# Designing an antibody against an ArsR/SmtB regulator

The target is a metalloregulator ArsR/SmtB family transcription factor from a Demequina species.

Target sequence (residues unprefixed below): MDPELEAQLLTQERDARLWAALSHPARRAVLEWLDVGPATATDLAGSISARFGVRRSRASQHLRALAAAGLVRVIHDGSERWYAIADDAALPVARWLRDRGLISERGEGR

Starting Fv (heavy H: and light L:, each numbered sequentially): VH: EVQLVQSGAEVKKPGASVKVSCKASGYTFTEANMYWVRQAPGQGLEWIGEIEFQINKKNFNEKFKSRATLTVDTSTSTAYLELSSLRSEDTAVYYCARRKRDTYWGQGTLVTVSS VL: DIQMTQSPSSLSASVGDRVTITCKASQNIYRHLAWFQQKPGKAPKGLIRSASTLQSGVPSRFSGSGSGTDFTLTISSLQPEDFATYYCQQYSRGTITFGQGTKVEIK

Predicted complex (target, then binder):
């Protein structure tokens, strides 16, 4: 396989996972909740189940999808698994939006 | 503009309780964590506890867990710290602080415990 | 428990000096570290979040760096209004811990 073509396909697949992970309201809610800092898998799954009316196993699938997309980092601390926002995880999305003129060239977040 | 306005100074005797309020404005009250910190005269900052609204969890410094109660009134966007069984060592300025991304602090509430 | 140790506990400096304050965590806190400034009789003020991100309205002479266990706050050119006590804070795993503070005084 052409090395350049292989690199393009890998980037397209990574980007597709990122967009898919962002498409679900429960996964977007988790990202918003993590603005305040890390939280355990148990606490996040409980909140997803309560607010979206899903079983704990489905809530855990949402967390795994966010991790697989690189949007969150999983931190192992003893018997606990903690989730935290991954740095610059959505840069491809931000670049795509900016390149289309859908957001400004310069944003200053709070 | 995020603002946290705390209740006024309190003077208490040992063994009493105190309840400090923190009224928040300028943001959606439940979208950020609210935590409490105290500072004894001439000392550093000491964390007491935190409410994490989005995951419905309260966390406490073990030192205070048996004596501190954190409550909220969402209809008035007000958080409360109650500290019971006061001792002279509890004399301090008590602060509320709110964190979503940036952190904002209340002006502080002096609690003096003396006989 | 995660312990935070600041160095130095105090320092004397002149206007225009470069000031460096360090903070060590007893275990890996990734980038879950904030810096605060406090002047006598006043509430603390947020300076830095996530180890290196300036809070809104903070002058660019303040900068933060580090990850894991070793963190630094730098003031590139000290101004008269910067004489204060500085605290680091970790918020990594369900607890909040402050360093003991660093007092920056006029030489």
């Amino acid at each position: 396989m052409d090395p350049e073509l292989e690199a393009q396909l890998l980037t397209q697949e990574r980007d597709a996972r990122l967009w898919a992970a962002l498409s679900h309201p429960a996964r977007r809610a988790v990202l918003e909740w993590l603005d305040v800092g890390p939280a355990t898998a148990t606490d996040l799954a409980g909140s997803i189940s309560a607010r979206f009316g899903v079983r704990r196993s489905r809530a855990s699938q949402h967390l795994r999808a966010l991790a697989a997309a690189g949007l969150v980092r999983v931190i192992h601390d003893g018997s606990e698994r903690w989730y935290a926002i991954a740095d610059d995880a959505a840069l491809p999305v931000a670049r795509w939006l900016r390149d289309r003129g859908l957001i400004s060239e310069r944003g200053e977040g709070r | 503009e995020v603002q946290l306005v705390q209740s006024g100074a309190e003077v208490k005797k040992p063994g009493a309780s105190v309840k400090v309020s923190c009224k928040a404005s300028g943001y959606t009250f439940t979208e950020a964590n609210m935590y409490w910190v105290r500072q004894a005269p001439g000392q550093g900052l000491e964390w007491i506890g935190e409410i994490e609204f989005q995951i419905n969890k309260k966390n406490f410094n073990e030192k205070f867990k048996s004596r501190a109660t954190l409550t909220v009134d969402t209809s008035t966007s007000t958080a409360y710290l109650e500290l019971s069984s006061l001792r002279s060592e509890d004399t301090a300025v008590y602060y509320c602080a709110r964190r979503k991304r940036d952190t904002y602090w209340g002006q502080g509430t002096l609690v003096t415990v003396s006989s | 428990d995660i312990q935070m140790t600041q160095s130095p506990s105090s320092l004397s400096a002149s206007v225009g000096d470069r000031v460096t304050i360090t903070c060590k965590a007893s275990q890996n806190i990734y980038r879950h570290l904030a810096w605060f400034q406090q002047k006598p009789g006043k509430a603390p003020k947020g300076l830095i979040r996530s180890a290196s991100t300036l809070q809104s309205g903070v002058p660019s002479r303040f900068s933060g760096s580090g990850s894991g266990t070793d963190f630094t706050l730098t003031i590139s050119s000290l101004q008269p209004e910067d004489f204060a006590t500085y605290y680091c804070q970790q918020y990594s795993r369900g607890t909040i811990t402050f360093g003991q503070g660093t007092k920056v005084e006029i030489k």

The structures and binding effects described here may be plausible, but all are computed, not measured.

## Around target Val36 and Trp33

Q: What is the effect of H:N33D with L:S56T? H:Asn33 rests against Val36, and L:Ser56 grazes Arg110.

A: Strongly unfavourable: predicted binding suffers greatly, so the starting Fv remains the working design. No reliable bound structure emerges. A negative charge beside hydrophobic Val36 may be costly, though neither change is tested alone.

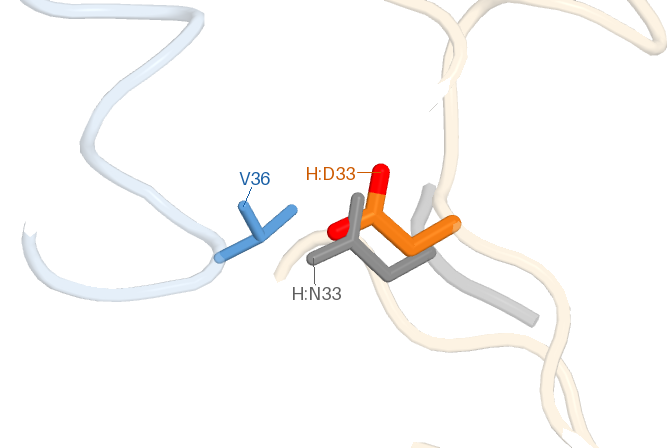
H:N33D beside Val36, with the old side chain gray, the new one orange and the target blue. Each close-up shows one of several predicted models, with close polar atoms joined by dashes; the text follows the consensus of the predictions, so the two can differ.

Q: What happens with H:Q54M and L:H32F? H:Gln54 lies against Trp33 and hydrogen-bonds to it and Arg51, with backbone bonds to Ser47 and Arg51. L:His32 touches Pro38.

A: Predicted binding improves, and this mutant becomes the working design. H:Met54 loses the side-chain hydrogen bonds but keeps the Trp33 packing and backbone bonds. L:Phe32 covers Ala84 as well as Pro38. Either change may help by matching a nonpolar side chain to a nonpolar surface.

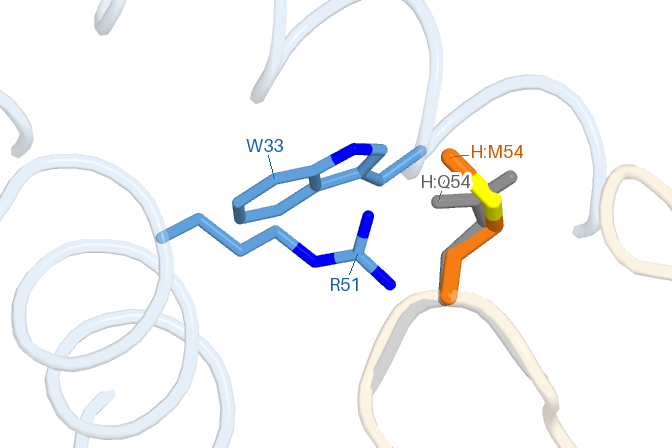
H:Q54M with target Trp33 and Arg51.

## The acidic patches

Q: Is the H:M54W, H:K57D, H:R101H mutant predicted to bind worse than the working design? H:Met54 contacts Trp33, Ser47 and Arg51. H:Lys57 forms a salt bridge with Asp43, while H:Arg101 pairs with Asp35 and bonds to the Arg110 backbone.

A: Yes, it is predicted to be worse, and is dropped. The antibody adopts a different pose: H:Trp54 meets Arg64, Val74 and Arg81, H:His101 touches Ser79, and H:Asp57 has no lasting partner. Removing positive charges that face aspartates, and adding bulk, probably undermines the original fit.

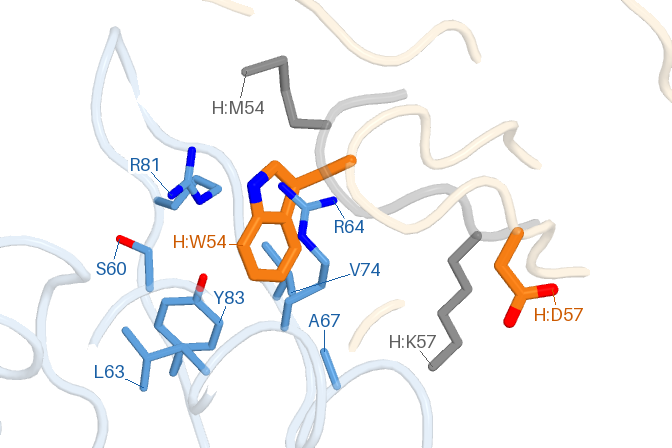
H:M54W and H:K57D, with the old binder laid onto the new pose near Arg64, Val74 and Arg81.

Q: How would you characterise H:R101H, L:R93K and L:G94L together? H:Arg101 contacts Asp35 and Arg110, L:Arg93 lies against Asp77 and Trp82, and L:Gly94 brushes Trp82.

A: Strongly unfavourable: computed binding falls sharply, and nothing is kept. The mutant cannot be placed on the target with confidence. Losing the Asp35 salt bridge could contribute, as could replacing a flexible glycine with a bulky leucine.

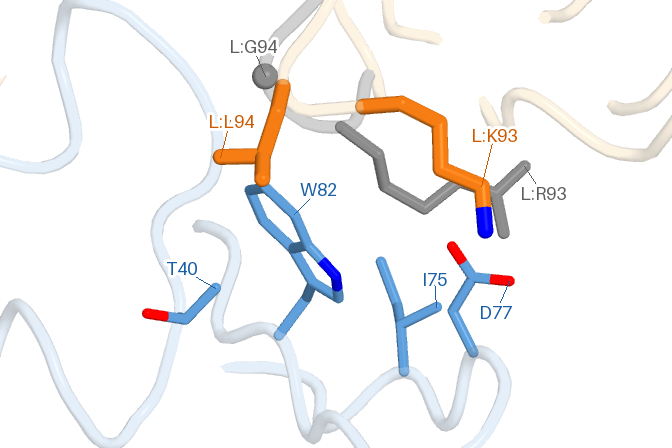
L:R93K and L:G94L laid onto the earlier pose, near Thr40, Ile75, Asp77 and Trp82.

Q: What happens to predicted binding with H:E52K and L:R31K? H:Glu52 only just reaches Val36, and L:Arg31 forms a salt bridge with Asp87.

A: It is expected to improve, and both changes carry forward. H:Lys52 hydrogen-bonds to the Pro38 backbone, and H:Ile55 gains contact with Trp33. L:Lys31 still touches Asp87, without the salt bridge. The gain may come from lysine donating a hydrogen bond to a backbone carbonyl, which glutamate cannot do, but the changes are not separated.

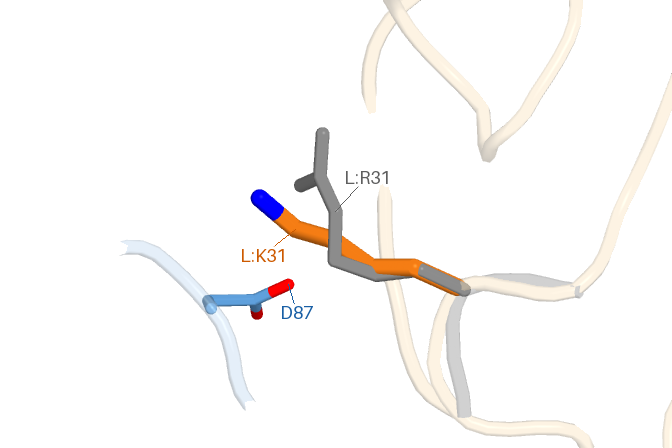
L:R31K beside target Asp87.

## The Gly37–Pro38 loop

Q: Is the H:K52Y, L:R93Q mutant expected to be a poorer binder? H:Lys52 bonds to the Pro38 backbone, while L:Arg93 leans on Trp82 and pairs with Asp77.

A: Yes, modelled binding is worse, so the working design stands. H:Tyr52 bonds to the Trp33 and Gly37 backbones and touches Val36 and Ala39. L:Gln93 keeps Trp82 but loses Asp77. Packing also disappears at H:Ile55 and H:Lys57, suggesting that disturbed neighbours and the missing salt bridge outweigh the tyrosine's contacts.

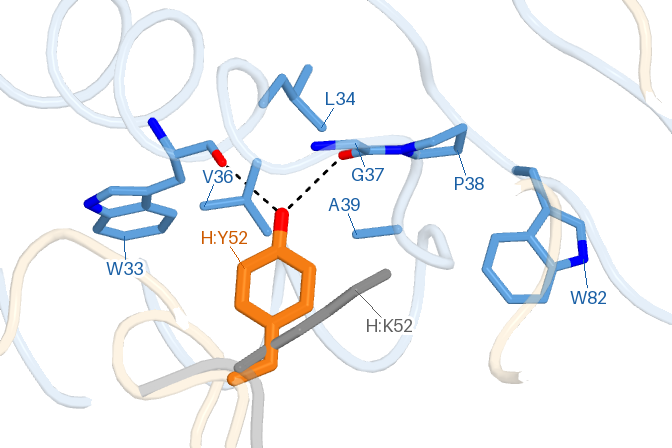
H:K52Y among target residues including Trp33, Val36, Gly37, Pro38 and Ala39.

Q: What effect do H:N33W, L:F32Y and L:R93W have? H:Asn33 touches Val36, L:Phe32 covers Pro38 and Ala84, and L:Arg93 engages Asp77 and Trp82.

A: An unfavourable one: predicted binding suffers, and the mutant is set aside. H:Trp33 still meets Val36, L:Tyr32 adds bonds to the Leu34 and Ile85 backbones, and L:Trp93 spans Pro38, Ile75 and Trp82. However, the Asp77 salt bridge goes, as does H:Arg101's packing against Asp35. The larger rings may cost more at these aspartates than they gain elsewhere.

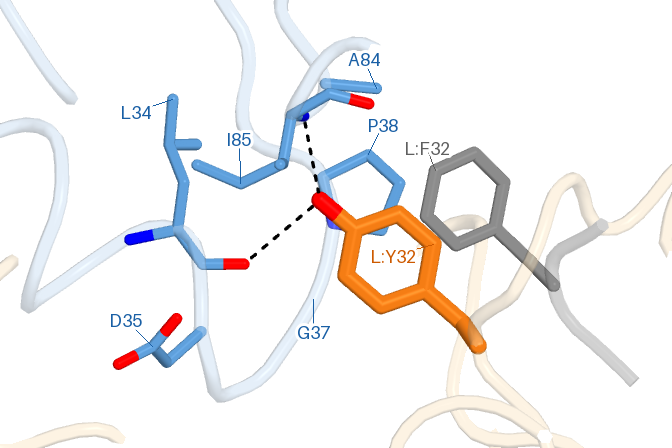
L:F32Y with target Leu34, Gly37, Pro38, Ala84 and Ile85.

Q: What if we go with H:E31D and L:Y91G? H:Glu31 grazes Val36, and L:Tyr91 sits against Gly37.

A: Binding is expected to weaken, and neither change stays. H:Asp31 remains peripheral, while L:Gly91 merely brushes Pro38. H:Met54 and H:Arg101 also lose contacts. Removing the ring that covers Gly37 seems the likelier cause.

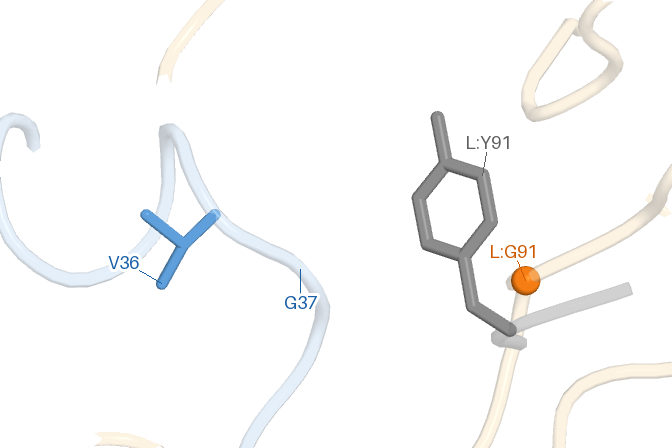
L:Y91G near target Val36 and Gly37.

## Heavy-chain loops against the helices

Q: Is the H:N33A, H:K100R, L:K31R mutant predicted to be worse than the working design? H:Asn33 touches Val36, H:Lys100 bonds to Val36 backbone to backbone, and L:Lys31 contacts Asp87.

A: No, their computed binding is comparable, and the working design stays. H:Ala33 retains Val36, H:Arg100 trades the backbone bond for an Asp35 salt bridge, and L:Arg31 pairs with Asp87. Salt bridges need not bring a net gain, perhaps because their charges must shed water.

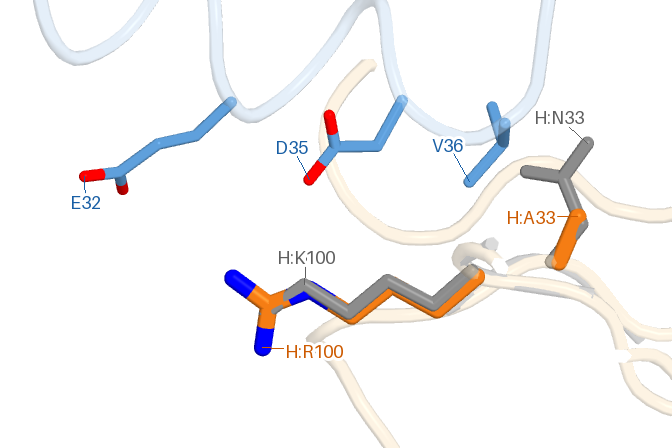
H:K100R and H:N33A with target Glu32, Asp35 and Val36.

Q: How do H:N33S, H:I55V and L:Y30L affect modelled binding? H:Asn33 meets Val36, H:Ile55 rests on Trp33 and Ser47, and L:Tyr30 lies against Arg73 and Ile75.

A: The predicted effect is neutral, and none is adopted. H:Ser33 and L:Leu30 keep the same partners, H:Val55 shifts to Asp43 and Leu44, and H:Met54 loses its packing against Arg51. The changed positions appear to tolerate somewhat smaller side chains.

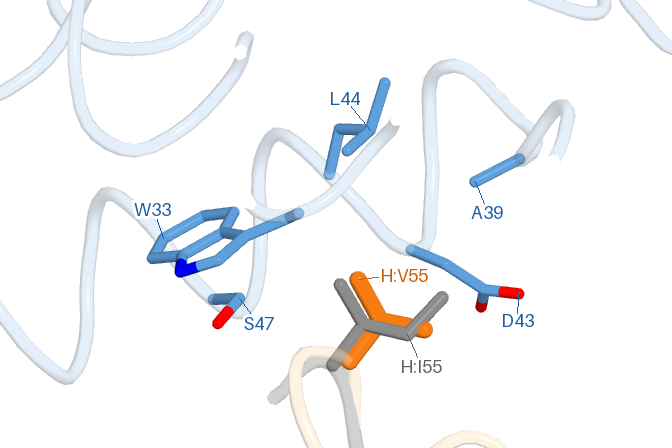
H:I55V near target Trp33, Asp43, Leu44 and Ser47.

Q: What happens with H:N33A, H:F53L and L:I29V? H:Asn33 contacts Val36, H:Phe53 skims Arg51, and L:Ile29 has no consistent target contact.

A: Computed binding improves, making this the working design. H:Ala33 stays on Val36, while neither H:Leu53 nor L:Val29 steadily reaches the target. H:Met54 now packs against Val36 instead of Arg51. Smaller neighbours may let it settle there, although alanine also appears in a neutral mutant and cannot take sole credit.

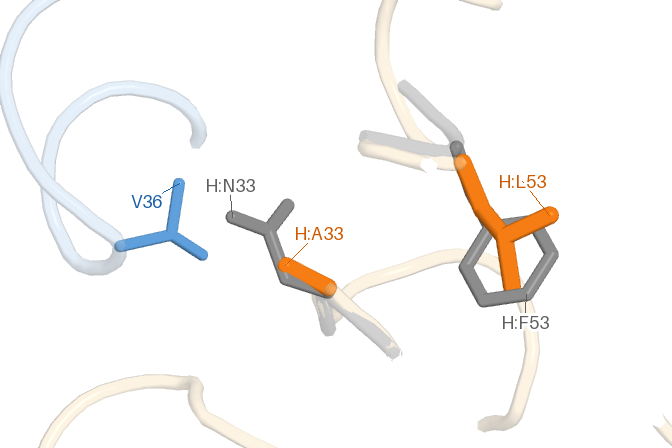
H:N33A and H:F53L with target Val36.

Q: Is the H:A33N, L:K31R mutant expected to bind less well? H:Ala33 sits on Val36, and L:Lys31 now scarcely reaches Asp87.

A: Yes, the prediction is worse, so both reversions are discarded. H:Asn33 touches Val36 and L:Arg31 restores the Asp87 salt bridge, but H:Met54 loses Val36 and H:Lys100 loses a bond to the Glu32 backbone. This fits alanine leaving room for its neighbours, though a cost from the arginine remains possible.

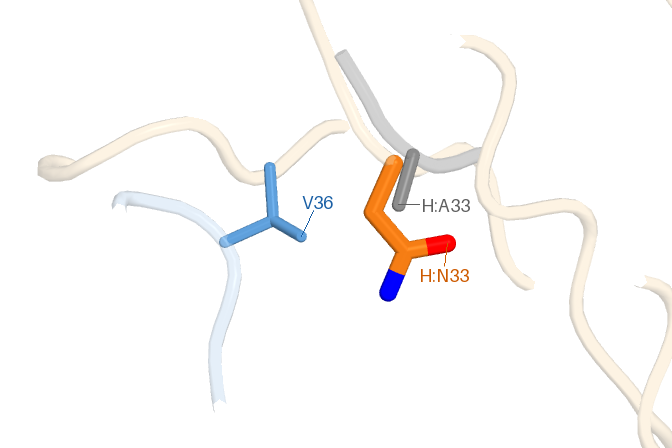
H:A33N beside target Val36.

## The Trp82 and Trp33 patches

Q: What is the effect of L:T53I, L:L54Y and L:R93K? L:Thr53 and L:Leu54 have no stable target partners, while L:Arg93 contacts Trp82 and pairs with Asp77.

A: Neutral: predicted binding is about the same, and the changes are not kept. L:Lys93 preserves both packing and salt bridge, so lysine seems a workable substitute. L:Ile53 and L:Tyr54 stay uninvolved. Elsewhere, L:Lys31 gains packing against Asp87, while H:Lys100 loses its bonds to Asp35 and Val36.

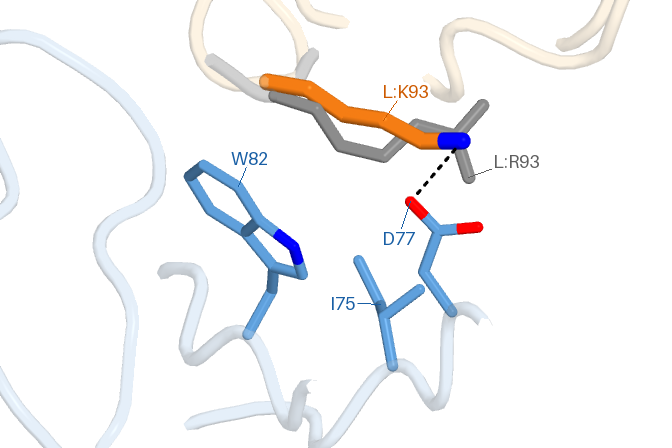
L:R93K with target Ile75, Asp77 and Trp82.

Q: What happens if we make H:K52R and H:M54Q? H:Lys52 touches Val36 and bonds to the Pro38 backbone. H:Met54 covers Trp33 and Val36, with a backbone bond to Arg51.

A: Very little: modelled binding is roughly unchanged, and the working design stands. H:Arg52 adds bonds to the Trp33 and Gly37 backbones. H:Gln54 gains a backbone bond to Ser47 but leaves Val36, and H:Lys100 loses Glu32 and Asp35. The gains and losses may cancel.

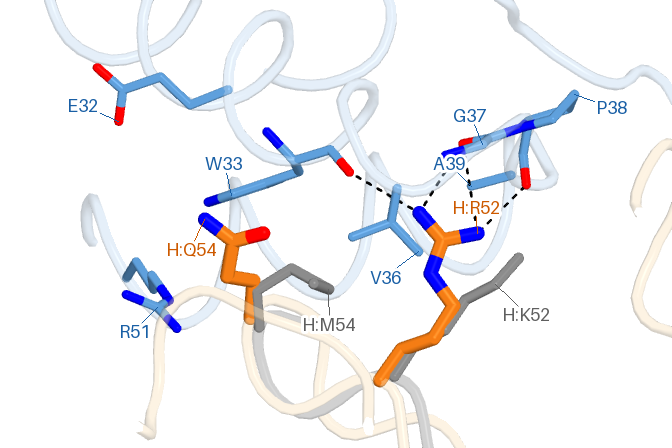
H:M54Q and H:K52R near target Trp33, Val36, Gly37, Pro38 and Arg51.

Q: Is the L:L54Y, L:R93M mutant predicted to be worse at binding? L:Leu54 makes no lasting contact, while L:Arg93 rests on Trp82 and pairs with Asp77.

A: No, it is expected to be comparable, and is not adopted. L:Tyr54 again finds no partner. L:Met93 lies across Pro38, Ile75, Asp77 and Trp82, and this broader packing by a flexible chain may compensate for the lost salt bridge.

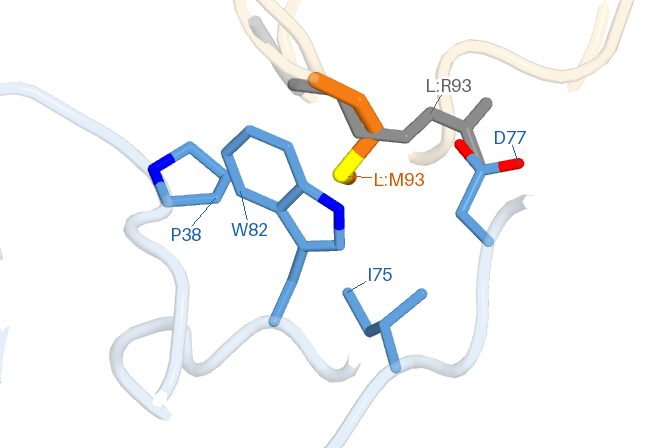
L:R93M with target Pro38, Ile75, Asp77 and Trp82.

## What this target wants from a binder

The best design carries H:N33A, H:E52K, H:F53L, H:Q54M, L:I29V, L:R31K and L:H32F. It is predicted to bind far better than the start, with a confidently modelled interface.

Final sequence: VH: EVQLVQSGAEVKKPGASVKVSCKASGYTFTEAAMYWVRQAPGQGLEWIGEIKLMINKKNFNEKFKSRATLTVDTSTSTAYLELSSLRSEDTAVYYCARRKRDTYWGQGTLVTVSS VL: DIQMTQSPSSLSASVGDRVTITCKASQNVYKFLAWFQQKPGKAPKGLIRSASTLQSGVPSRFSGSGSGTDFTLTISSLQPEDFATYYCQQYSRGTITFGQGTKVEIK

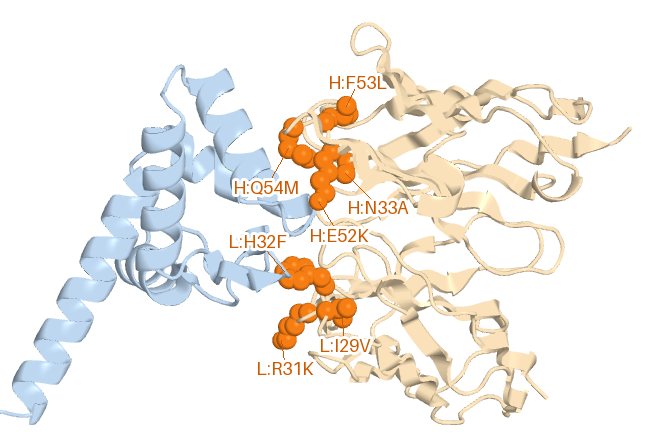
The final complex, with the target pale blue, the binder pale orange and side chains that differ from the start as orange spheres.

Because every mutant combines changes, preferences at single positions are inferences. The predictions favour nonpolar cover over target Trp33, Val36, Gly37 and Pro38: small H:Ala33, flexible H:Met54, aliphatic H:Ile55, and the rings of L:Phe32 and L:Tyr91. They also favour long, positive hydrogen-bond donors facing the target backbone, with lysine or arginine at H:52 for Pro38. H:Arg99, never varied, bonds to the Val36 backbone.

Around that centre, the favoured design pairs H:Lys57 with Asp43, and H:Lys100 and H:Arg101 with Asp35. At L:93, facing Asp77 and Trp82, a long flexible side chain seems to suffice, whether arginine, lysine or methionine. A salt bridge to Asp87 appears dispensable.

The predictions argue against acidic residues at H:33, H:52 and H:57, large aromatics at H:33, H:52 and H:54, and histidine at H:101. On the light chain, they caution against removing the L:Tyr91 ring, placing glutamine or tryptophan at L:93, or putting leucine at L:94. Extra contacts seem to offer little when they displace existing ones.